# Meeting a Charged Surface: An Antibody Fv Against a Bacterial DUF3253 Domain

The target is a DUF3253 domain-containing protein from Bacteria, and the binder is an antibody Fv with one heavy and one light chain. The site poses a mixed chemical problem. It is crowded with arginine and lysine, which reward acidic or hydrogen-bonding partners, yet acidic residues sit among them and call for the opposite charge. Small greasy patches lie in between, and these need side chains that can cover them. A good binder must match each spot without placing like charges together.

Everything here is computed, not measured: a model predicts each structure, and each effect comes from comparing how favorable the predicted interfaces look.

Target sequence: MPDDKIEIENINTPGRAGRVNRGKYLAMRDALLAVLPDRAPGLTVADAKQALLPRLPEELFPGGSTAGWWLKAVQLDLEAKGRIRRAALKPLHLYRVAD

Starting binder, the first baseline: VH: QVQLQQSDAELVKPGASVKISCKASGYNFTEVGFHWVKQKPEQGLEWIGYIAVEYGYIKYNEKFKGKATLTADKSSSTAYMQLNSLTSEDSAVYFCKMEGKGYWGQGTTLTVSS VL: DIVMTQSQKFMSTSLGNRVSVTCKASQNIGSEVAWFQQKPGQSPKTLIYSANKRASGVPDRFTGSGSGTDFTLTINNVQSEDLAEYFCQQKFQLPRTFGGGTKLEIK

Computed backbone of the complex, before any changes:
Amino acid sequence: MPDDKIEIENINTPGRAGRVNRGKYLAMRDALLAVLPDRAPGLTVADAKQALLPRLPEELFPGGSTAGWWLKAVQLDLEAKGRIRRAALKPLHLYRVAD
Amino acid sequence: QVQLQQSDAELVKPGASVKISCKASGYNFTEVGFHWVKQKPEQGLEWIGYIAVEYGYIKYNEKFKGKATLTADKSSSTAYMQLNSLTSEDSAVYFCKMEGKGYWGQGTTLTVSS
Amino acid sequence: DIVMTQSQKFMSTSLGNRVSVTCKASQNIGSEVAWFQQKPGQSPKTLIYSANKRASGVPDRFTGSGSGTDFTLTINNVQSEDLAEYFCQQKFQLPRTFGGGTKLEIK
């Protein structure tokens, strides 16, 4: 059986990989990447969260519960993996790395 | 126009070290990261690692930990890769690539020969 | 590590034809694939990112498709300058990994 966990990085703590639920990680990852623009400055974290909530499977995120925690975890992992970046604005903006 | 200019080809003896440079122009150096890639004709392309300059974050492919060291110099807009303890297995063309923009350096050929 | 497999190492075609280069990932990577073109003696050039988005300056005759594990680069109306090797790359996780390449010859 495939492992139901997935290893994630955190750009703030290099070299300290964690393991999280694969299904929730992938659902949040797909939702976040679907809403972020592929050029700077992108969206604020708050606007990204609002935009991605309707994309989350209800079974995995009932009523959007825990979405904030998962967004943060996925953000830090994707930054460590070079897939998204933050723009140094207030409030903080996120965007996808086009390539 | 964005350009990545890599240092010239190197011919070195086994056991030496080499430092390959990748100078970026036409873009804000700190707003992107740089990937390094090794190419051998018979083995294809291998990802060595990347450096995200503004974050101060570096990640290596485990195969290259201890072999490669990535650094960047903001004042000269130059990314560097040092390769240590060279052997014939390190003979290859090495590319730098700018994250998110699709630009590649022209490549640096390294030949390790006794 | 995620293995990217390009089962066709060589392809031959004529000017004006349509060709498709395939790439298979060893696990579901969503749309996290890029395609590169490398002409003889040159560095790679990004053609497609995120499975189906063309990089800046890439002609419309290059299109990408697929998701999950199966991905395709399609070159419509093949031109003489398309003589090159084509590589896929997964961007889903680290380390990044590349397919073995597909060399396109034009007769």
């Amino acid at each position: 059986m495939p492992d139901d966990k997935i290893e994630i990085e955190n750009i703030n703590t290099p070299g300290r990989a964690g393991r999280v639920n694969r299904g929730k990680y992938l659902a949040m990852r797909d939702a976040l990447l679907a809403v972020l623009p592929d050029r700077a400055p992108g969206l604020t974290v708050a606007d990204a969260k609002q935009a991605l909530l309707p994309r989350l499977p209800e079974e995995l995120f009932p009523g959007g519960s825990t979405a904030g925690w998962w967004l943060k975890a996925v953000q830090l992992d994707l930054e460590a993996k070079g897939r998204i970046r933050r723009a140094a604005l207030k409030p903080l903006h996120l965007y996808r790395v086009a390539d | 126009q964005v350009q990545l200019q890599q240092s010239d080809a190197e011919l070195v003896k086994p056991g030496a070290s080499v430092k390959i440079s990748c100078k970026a122009s036409g873009y804000n150096f700190t707003e992107v990261g740089f990937h390094w890639v090794k190419q051998k004709p018979e083995q294809g392309l291998e990802w060595i690692g990347y450096i995200a300059v503004e974050y101060g974050y570096i990640k290596y492919n485990e195969k290259f930990k201890g072999k490669a060291t990535l650094t960047a110099d903001k004042s000269s807009s130059t990314a560097y890769m040092q390769l240590n303890s060279l052997t014939s297995e390190d003979s290859a063309v090495y590319f730098c690539k700018m994250e998110g923009k699709g630009y590649w350096g022209q490549g640096t050929t390294l030949t390790v020969s006794s | 590590d995620i293995v990217m497999t390009q089962s066709q190492k060589f392809m031959s075609t004529s000017l004006g034809n349509r060709v498709s280069v395939t790439c298979k990932a060893s696990q579901n990577i969503g749309s996290e694939v890029a395609w590169f073109q490398q002409k003889p003696g040159q560095s790679p050039k990004t053609l497609i990112y995120s499975a189906n988005k063309r990089a800046s300056g890439v002609p419309d005759r290059f299109t990408g498709s697929g998701s999950g594990t199966d991905f395709t680069l399609t070159i419509n109306n093949v031109q003489s300058e398309d003589l090159a090797e084509y590589f896929c790359q997964q961007k889903f996780q680290l380390p990044r990994t590349f397919g073995g390449g597909t060399k396109l010859e034009i007769k």

Binder residues are labelled heavy or light and numbered sequentially along each chain; all others are called the target's. The target's Leu26, Arg29 and Lys81 lie in helices, Arg85, Arg86 and Arg96 in strands, and Glu9, Ile11, Asp38 and Asp99 in loops.

## Trial 1: heavy Glu31 to Ser, heavy Tyr57 to Phe

Heavy Glu31, in CDR-H1, makes a hydrogen bond through its backbone to the target's Arg85. Heavy Tyr57, in CDR-H2, lies against the target's Ile11, Pro14 and Ala80. The replacements remove a negative charge and a hydroxyl.

The pair is expected to hurt badly, and the baseline stays. The model finds no trustworthy placement for the variant, so there are no new contacts to read. Phe keeps the aromatic ring, so losing the ring cannot be the cause; the two replacements cannot be separated.

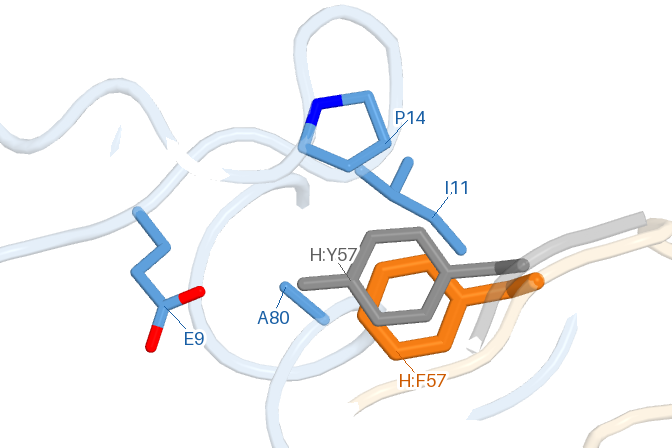
Heavy Tyr57 to Phe near the target's Glu9, Ile11, Pro14 and Ala80, with the old side chain gray, the new one orange and the target's residues blue. Dashes in these pictures mark polar contacts in a single prediction; only those that persist from model to model count as bonds in the text.

## Trial 2: heavy Met98 to Arg, heavy Gly100 to Lys

Both residues sit in CDR-H3. Heavy Met98 only grazes the target's Asp99, while heavy Gly100 shares a backbone-to-backbone hydrogen bond with it. Both replacements add positive charge.

Little change is expected, and the baseline stays. The binder shifts on the target. Heavy Lys100 forms a salt bridge with the target's Asp38 and rests on Ala98, but also comes near the like-charged Arg39; heavy Arg98 finds no lasting partner. Heavy Tyr55 loses its hydrogen bond to the target's Glu79, so gains and losses plausibly cancel.

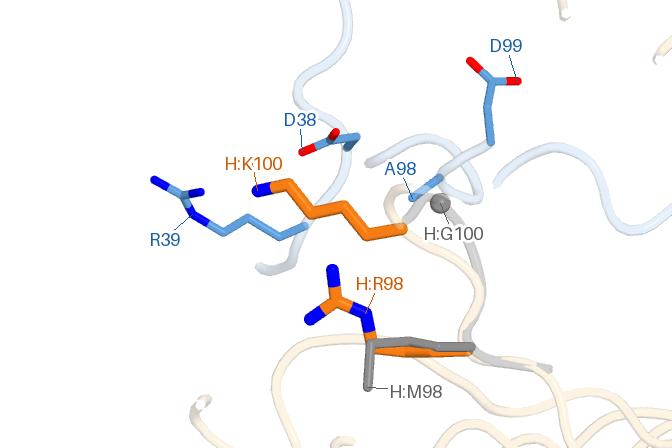
Heavy Gly100 to Lys and heavy Met98 to Arg near the target's Asp38, Arg39, Ala98 and Asp99, with the old binder laid onto the new pose.

## Trial 3: heavy Tyr55 to Asn, heavy Glu99 to Thr

Heavy Tyr55, in CDR-H2, covers the target's Ile11, Glu79 and Arg86, and its side chain hydrogen-bonds to Glu79 and to the backbone of Arg86. Heavy Glu99, in CDR-H3, forms a salt bridge with the target's Arg85 and touches Val97.

This pair is expected to hurt badly, so the baseline is unchanged. The predicted pose is too uncertain to interpret. Asn is much smaller than Tyr and Thr carries no charge, so either replacement could contribute.

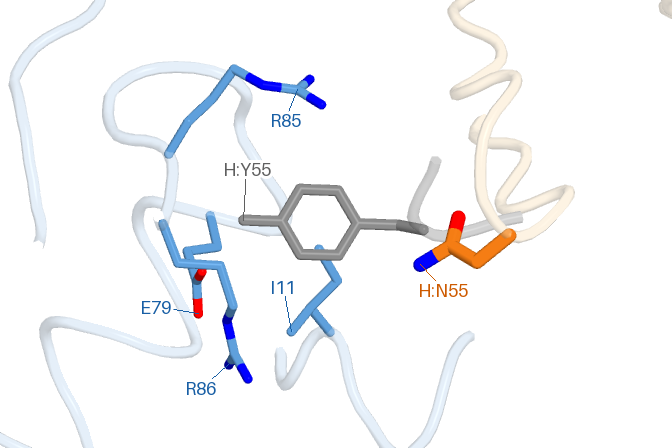
Heavy Tyr55 to Asn near the target's Ile11, Glu79, Arg85 and Arg86, with the variant laid onto the earlier design's pose.

## Trial 4: light Glu32 to Ser, light Leu94 to Tyr

Light Glu32, in CDR-L1, forms salt bridges with the target's Arg29 and Arg83. Light Leu94, in CDR-L3, rests on the target's Lys81.

The combination is expected to hurt badly, and the baseline remains. No reliable pose emerges. Ser cannot supply the negative charge that faced two arginines, which is a likely contributor, though the larger Tyr94 may share the blame.

## Trial 5: heavy Tyr57 to Leu, heavy Gly100 to Ala

Heavy Tyr57 again starts against the target's Ile11, Pro14 and Ala80, and heavy Gly100 again holds the target's Asp99 backbone to backbone.

These replacements are expected to hurt, and the baseline stays. Heavy Leu57 makes only glancing contact with the target's Ile11, Glu79, Ala80 and Gly82. Heavy Ala100 merely brushes Ala98, and the link to Asp99 is gone. Leu is greasy but lacks the broad ring of Tyr, which may explain the looser cover; the change at 100 may matter as well.

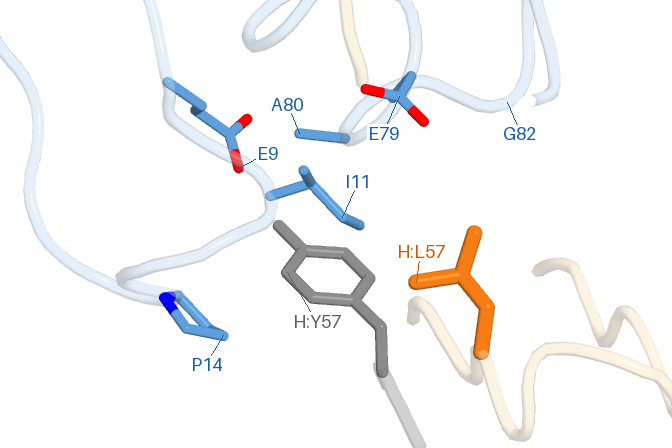
Heavy Tyr57 to Leu near the target's Glu9, Ile11, Pro14, Glu79, Ala80 and Gly82.

## Trial 6: heavy Gly100 to Tyr, heavy Lys101 to Tyr

Heavy Gly100 still carries the backbone link to the target's Asp99. Its neighbor, heavy Lys101, has only slight contact with that same aspartate.

The double replacement is expected to hurt badly, leaving the baseline in place. The model cannot settle on a pose, so the contacts offer no explanation. Bulk at position 100 is not a sufficient one, since Lys was tolerated there after a shift.

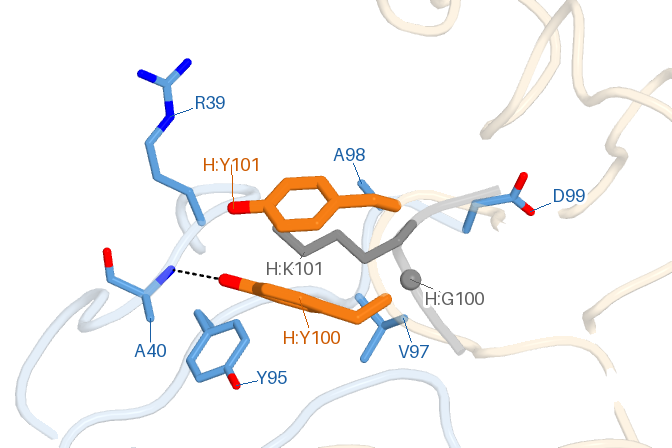
Heavy Gly100 to Tyr and heavy Lys101 to Tyr near the target's Arg39, Ala40, Tyr95, Val97, Ala98 and Asp99.

## Trial 7: heavy Tyr55 to Gln, heavy Glu99 to Thr

Here Thr99 returns, now beside Gln55 instead of Asn55. The old residues are the same: Tyr55 over the target's Ile11, Glu79 and Arg86, and Glu99 paired with Arg85.

The pair is expected to hurt, though less than Asn55 with the same partner, and the baseline stays. Heavy Gln55 keeps its contact with the target's Ile11 but loses those with Glu79 and Arg86, while heavy Thr99 just skims Arg85. Gln is longer than Asn, which may be why it is the milder choice.

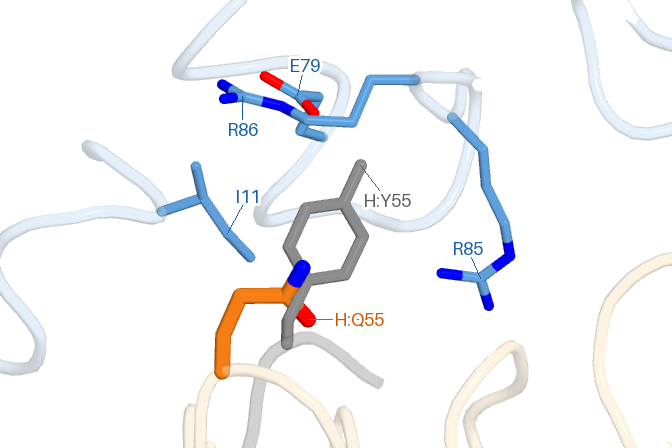
Heavy Tyr55 to Gln near the target's Ile11, Glu79, Arg85 and Arg86.

## Trial 8: heavy Tyr57 to Ile, light Phe92 to Leu

Heavy Tyr57 covers the target's Ile11, Pro14 and Ala80. Light Phe92, in CDR-L3, lies against Leu26 and Arg29 and hydrogen-bonds to Arg29 through its backbone.

The pair is expected to hurt badly, and the baseline stands. No dependable pose results. Each replacement trades an aromatic ring for a smaller aliphatic chain, so lost surface cover is a reasonable suspicion at either position.

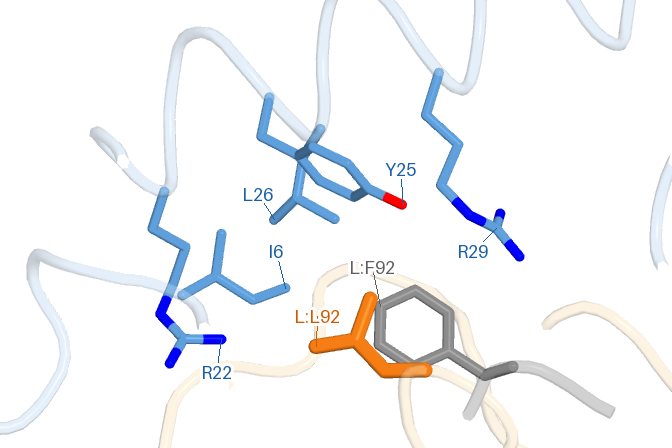
Light Phe92 to Leu near the target's Ile6, Arg22, Tyr25, Leu26 and Arg29.

## Trial 9: heavy Val32 to Ile, heavy Gly33 to Asn

These CDR-H1 neighbors both make only faint contact with the target's Arg85. Ile adds a little greasy bulk, and Asn adds a polar side chain where glycine has none.

The pair is expected to help, and this design becomes the new baseline. Heavy Asn33 now hydrogen-bonds to the target's Arg85, while heavy Ile32 touches it no more than Val did. Light Lys91 also gains contact with the target's Arg83. The new polar partner for Arg85 is the likeliest reason, though the replacements were not tested apart.

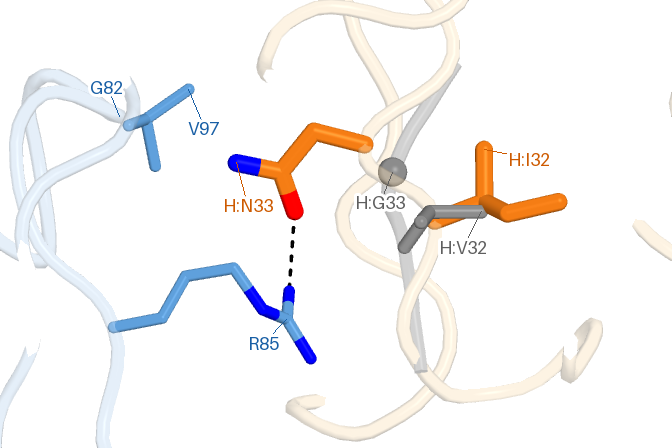
Heavy Gly33 to Asn and heavy Val32 to Ile near the target's Gly82, Arg85 and Val97.

## Trial 10: heavy Glu99 to Gln, light Gln93 to Asn

In the new baseline, heavy Glu99 rests on the target's Val97 and no longer shows its salt bridge with Arg85. Light Gln93, in CDR-L3, lightly touches the target's Lys81.

The replacements are expected to hurt badly, so the baseline holds. Yet both new residues gain hydrogen bonds: heavy Gln99 to the backbone of the target's Gly82, and light Asn93 to Lys81. Elsewhere, heavy Lys97 loses its salt bridge with the target's Asp99, and heavy Tyr57 its hydrogen bond to Glu9. Those losses may outweigh the local gains.

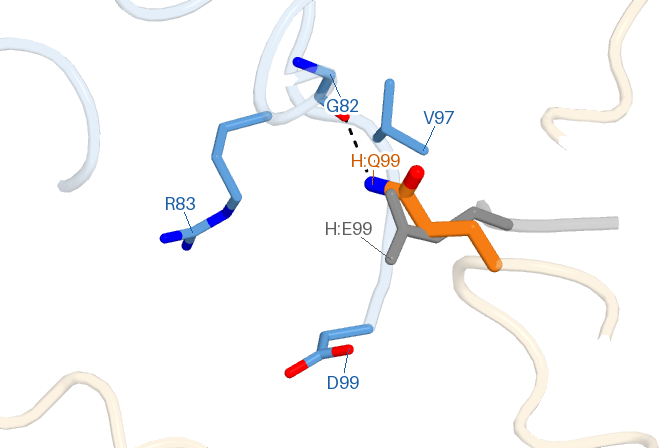
Heavy Glu99 to Gln near the target's Gly82, Arg83, Val97 and Asp99.

## Trial 11: heavy Tyr55 to Phe, light Phe92 to Ala

Heavy Tyr55 now also touches the target's Arg85, besides its earlier contacts and hydrogen bonds. Light Phe92 covers the target's Ile6, Leu26 and Arg29. One replacement removes a hydroxyl, the other a whole ring.

Together they are expected to hurt badly, and the baseline stays. The pose cannot be trusted. Phe55 cannot make the side-chain hydrogen bonds of Tyr, and Ala92 covers far less surface; the trial cannot apportion the damage.

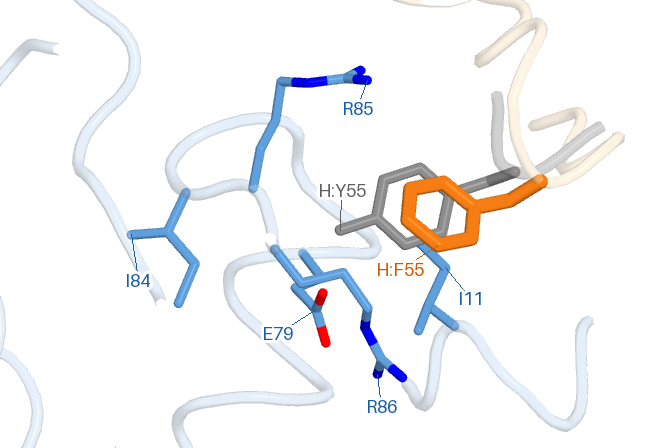
Heavy Tyr55 to Phe near the target's Ile11, Glu79, Ile84, Arg85 and Arg86.

## Trial 12: heavy Tyr55 to Gln, heavy Glu99 to Gln

Heavy Tyr55 has the same broad contacts as before, and heavy Glu99 rests on the target's Val97. Both become Gln.

The pair is expected to hurt, and the baseline is kept. Heavy Gln55 retains only Arg85, while heavy Gln99 bonds to the backbone of the target's Gly82. The salt bridge between heavy Lys97 and the target's Asp99 disappears again. Gln55 lacks an aromatic ring, which fits its narrower contact, but position 99 changed too.

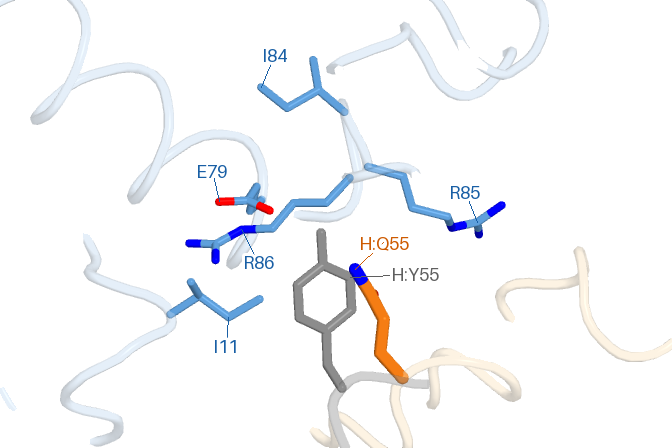
Heavy Tyr55 to Gln, paired with heavy Glu99 to Gln, near the target's Ile11, Glu79, Ile84, Arg85 and Arg86.

## Trial 13: heavy Tyr55 to Gln, light Glu32 to Asp

Gln55 now meets a gentler partner: light Glu32, which bridges the target's Arg29 and Arg83, becomes the shorter but still acidic Asp.

The pair is expected to hurt, so the baseline remains. Light Asp32 keeps both salt bridges, whereas heavy Gln55 has only weak contact with the target's Arg85 and Arg86. Suspicion therefore falls more on Gln55, without proof. Light Phe92 also loses its backbone hydrogen bond to Arg29.

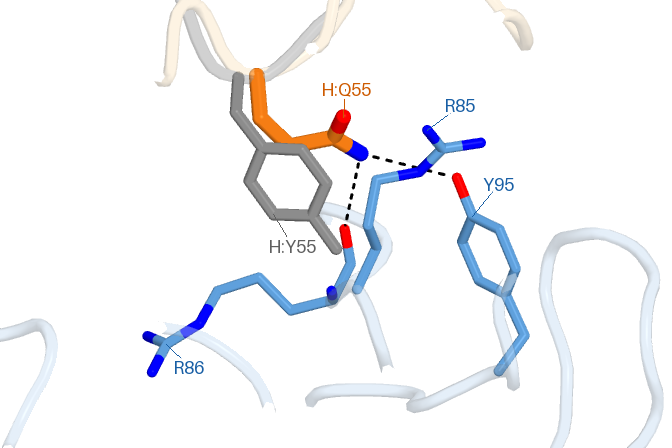
Heavy Tyr55 to Gln, paired with light Glu32 to Asp, near the target's Arg85, Arg86 and Tyr95, with the old binder laid onto the new pose.

## Trial 14: light Lys91 to Tyr, light Phe92 to Leu

Light Lys91, in CDR-L3, forms a salt bridge with the target's Asp99 and a backbone hydrogen bond to Arg83, although its charge sits close to that arginine. Light Phe92 covers the target's Ile6, Leu26 and Arg29.

The replacements are expected to hurt badly, and the baseline stays. No firm pose is predicted. Tyr91 lacks the positive charge that answered Asp99, and Leu92 lacks the ring; both are plausible causes.

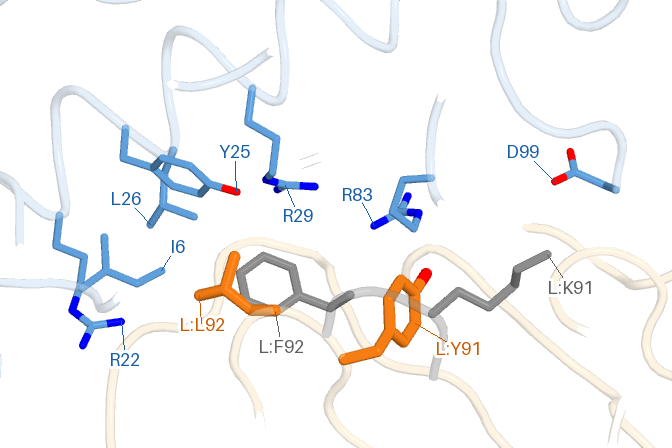
Light Phe92 to Leu and light Lys91 to Tyr near the target's Ile6, Arg22, Tyr25, Leu26, Arg29, Arg83 and Asp99.

## Trial 15: light Lys91 to Arg, light Phe92 to Asp

The same two residues change again, but Arg91 preserves the positive charge while Asp92 puts a small acid where Phe met the target's Ile6, Leu26 and Arg29.

This pair is expected to hurt badly, and the baseline is unchanged. The placement is again unreliable. Asp could attract Arg29 but is a poor match for greasy Leu26, a likely reason, though Arg91 is not cleared.

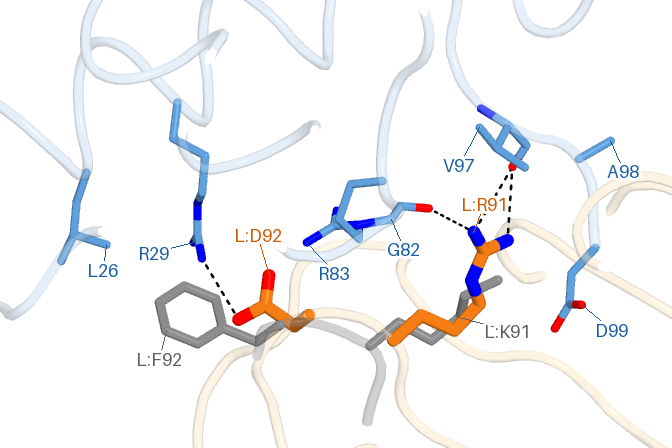
Light Lys91 to Arg and light Phe92 to Asp near the target's Leu26, Arg29, Gly82, Arg83, Val97, Ala98 and Asp99.

## Trial 16: heavy Tyr57 to Gly, light Phe92 to Ile

Heavy Tyr57 now hydrogen-bonds to the target's Glu9 as well as covering Ile11, Pro14 and Ala80. Gly removes that side chain entirely. Light Phe92 becomes another aliphatic residue.

The pair is expected to hurt badly, and the baseline stands. The model offers no convincing pose. Two aromatic rings are lost at once, so the shares cannot be divided.

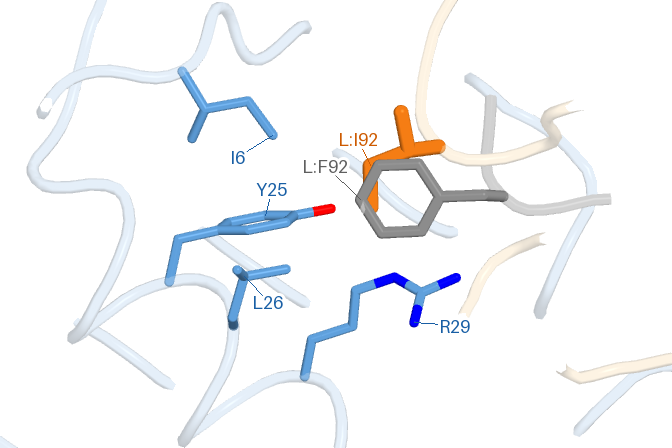
Light Phe92 to Ile near the target's Ile6, Tyr25, Leu26 and Arg29.

## Trial 17: heavy Glu31 to Ala, heavy Asn33 to Tyr

Heavy Glu31 and heavy Asn33 both hydrogen-bond to the target's Arg85, the first through its backbone. Ala removes a charge, and Tyr brings a much larger side chain.

Together they are expected to hurt badly, so the baseline stays. No pose is clear enough to read. Tyr may be too bulky for the space Asn occupies, but the change at 31 could also contribute.

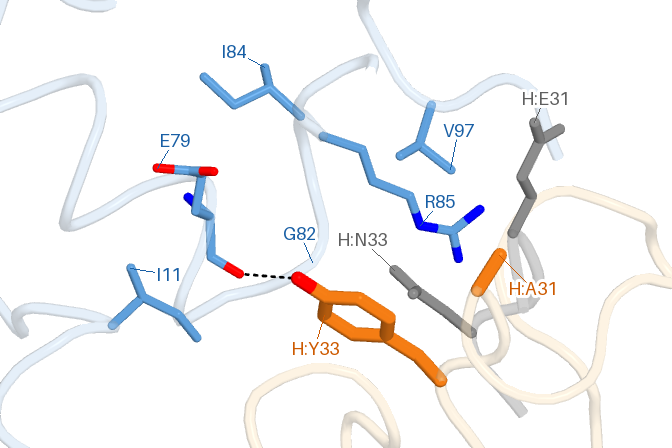
Heavy Asn33 to Tyr and heavy Glu31 to Ala near the target's Ile11, Glu79, Gly82, Ile84, Arg85 and Val97.

## Trial 18: heavy Ile32 to Ala, light Gln93 to Asp

Heavy Ile32 has slight contact with the target's Arg85, and light Gln93 slight contact with Lys81. Ala trims the first; Asp gives the second a negative charge.

The pair is expected to help, and it becomes the new baseline. Light Asp93 forms a salt bridge with the target's Lys81, while heavy Ala32 still only grazes Arg85. Light Phe92 gives up its contact with Ile6. Opposite charges meeting at Lys81 is the likeliest reason, though Ala32 may play a part.

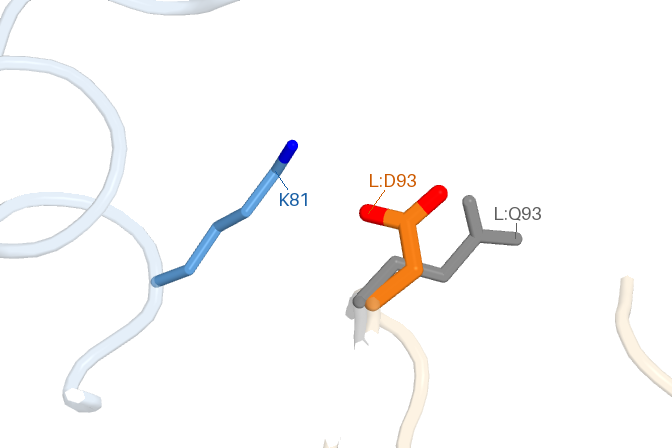
Light Gln93 to Asp near the target's Lys81.

## The best design

The overall best is the design from Trial 18. It differs from the start by heavy Val32 to Ala, heavy Gly33 to Asn and light Gln93 to Asp, and is expected to be far better than the start.

Final binder: VH: QVQLQQSDAELVKPGASVKISCKASGYNFTEANFHWVKQKPEQGLEWIGYIAVEYGYIKYNEKFKGKATLTADKSSSTAYMQLNSLTSEDSAVYFCKMEGKGYWGQGTTLTVSS VL: DIVMTQSQKFMSTSLGNRVSVTCKASQNIGSEVAWFQQKPGQSPKTLIYSANKRASGVPDRFTGSGSGTDFTLTINNVQSEDLAEYFCQQKFDLPRTFGGGTKLEIK

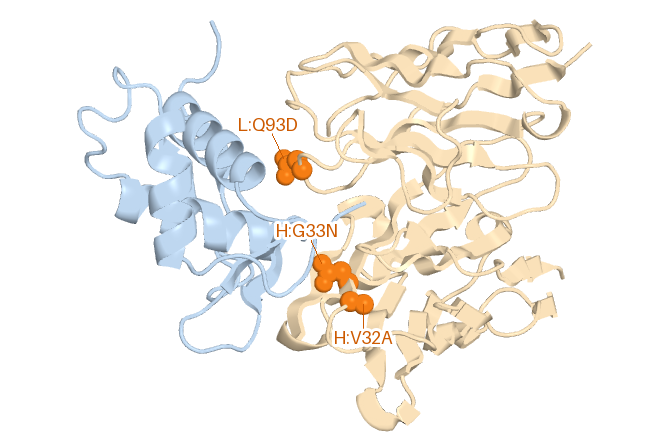
The whole final complex, with the target pale blue, the binder pale orange and the side chains that differ from the start shown as orange spheres.

## What this target wants from a binder

The predictions favor answering the target's basic residues with acidic or polar side chains. Light Asp93 suits Lys81 and heavy Asn33 suits Arg85, although each arrived with a change at heavy 32, a lightly touching position where Ile and Ala both appear in improved designs. At light 32, an acid suits Arg29 and Arg83: Asp kept both salt bridges, while the pair containing Ser lost the pose.

They also favor aromatic side chains at three positions. Keep Tyr at heavy 55, where Gln, Asn and Phe all came in losing pairs; Tyr at heavy 57, where Phe, Leu, Ile and Gly did; and Phe at light 92, where Leu, Ala, Asp and Ile did. None was tested alone, so this is a consistent pattern, not proof.

Around the target's Asp99, positive charge fits: heavy Lys97 and light Lys91 both form salt bridges there. Even Arg at light 91 came in a losing pair, so Lys is the safer choice. Heavy Gly100 is best left alone, since its replacements brought no gain, and Glu is the safer choice at heavy 99.

Avoid trading rings for small or aliphatic side chains, removing charges that have partners, and placing large Tyr at heavy 33. Heavy Tyr50 and Lys59, and light Thr46, Tyr49 and Arg96, also touch the target but were never varied, so their importance is inferred from contacts alone.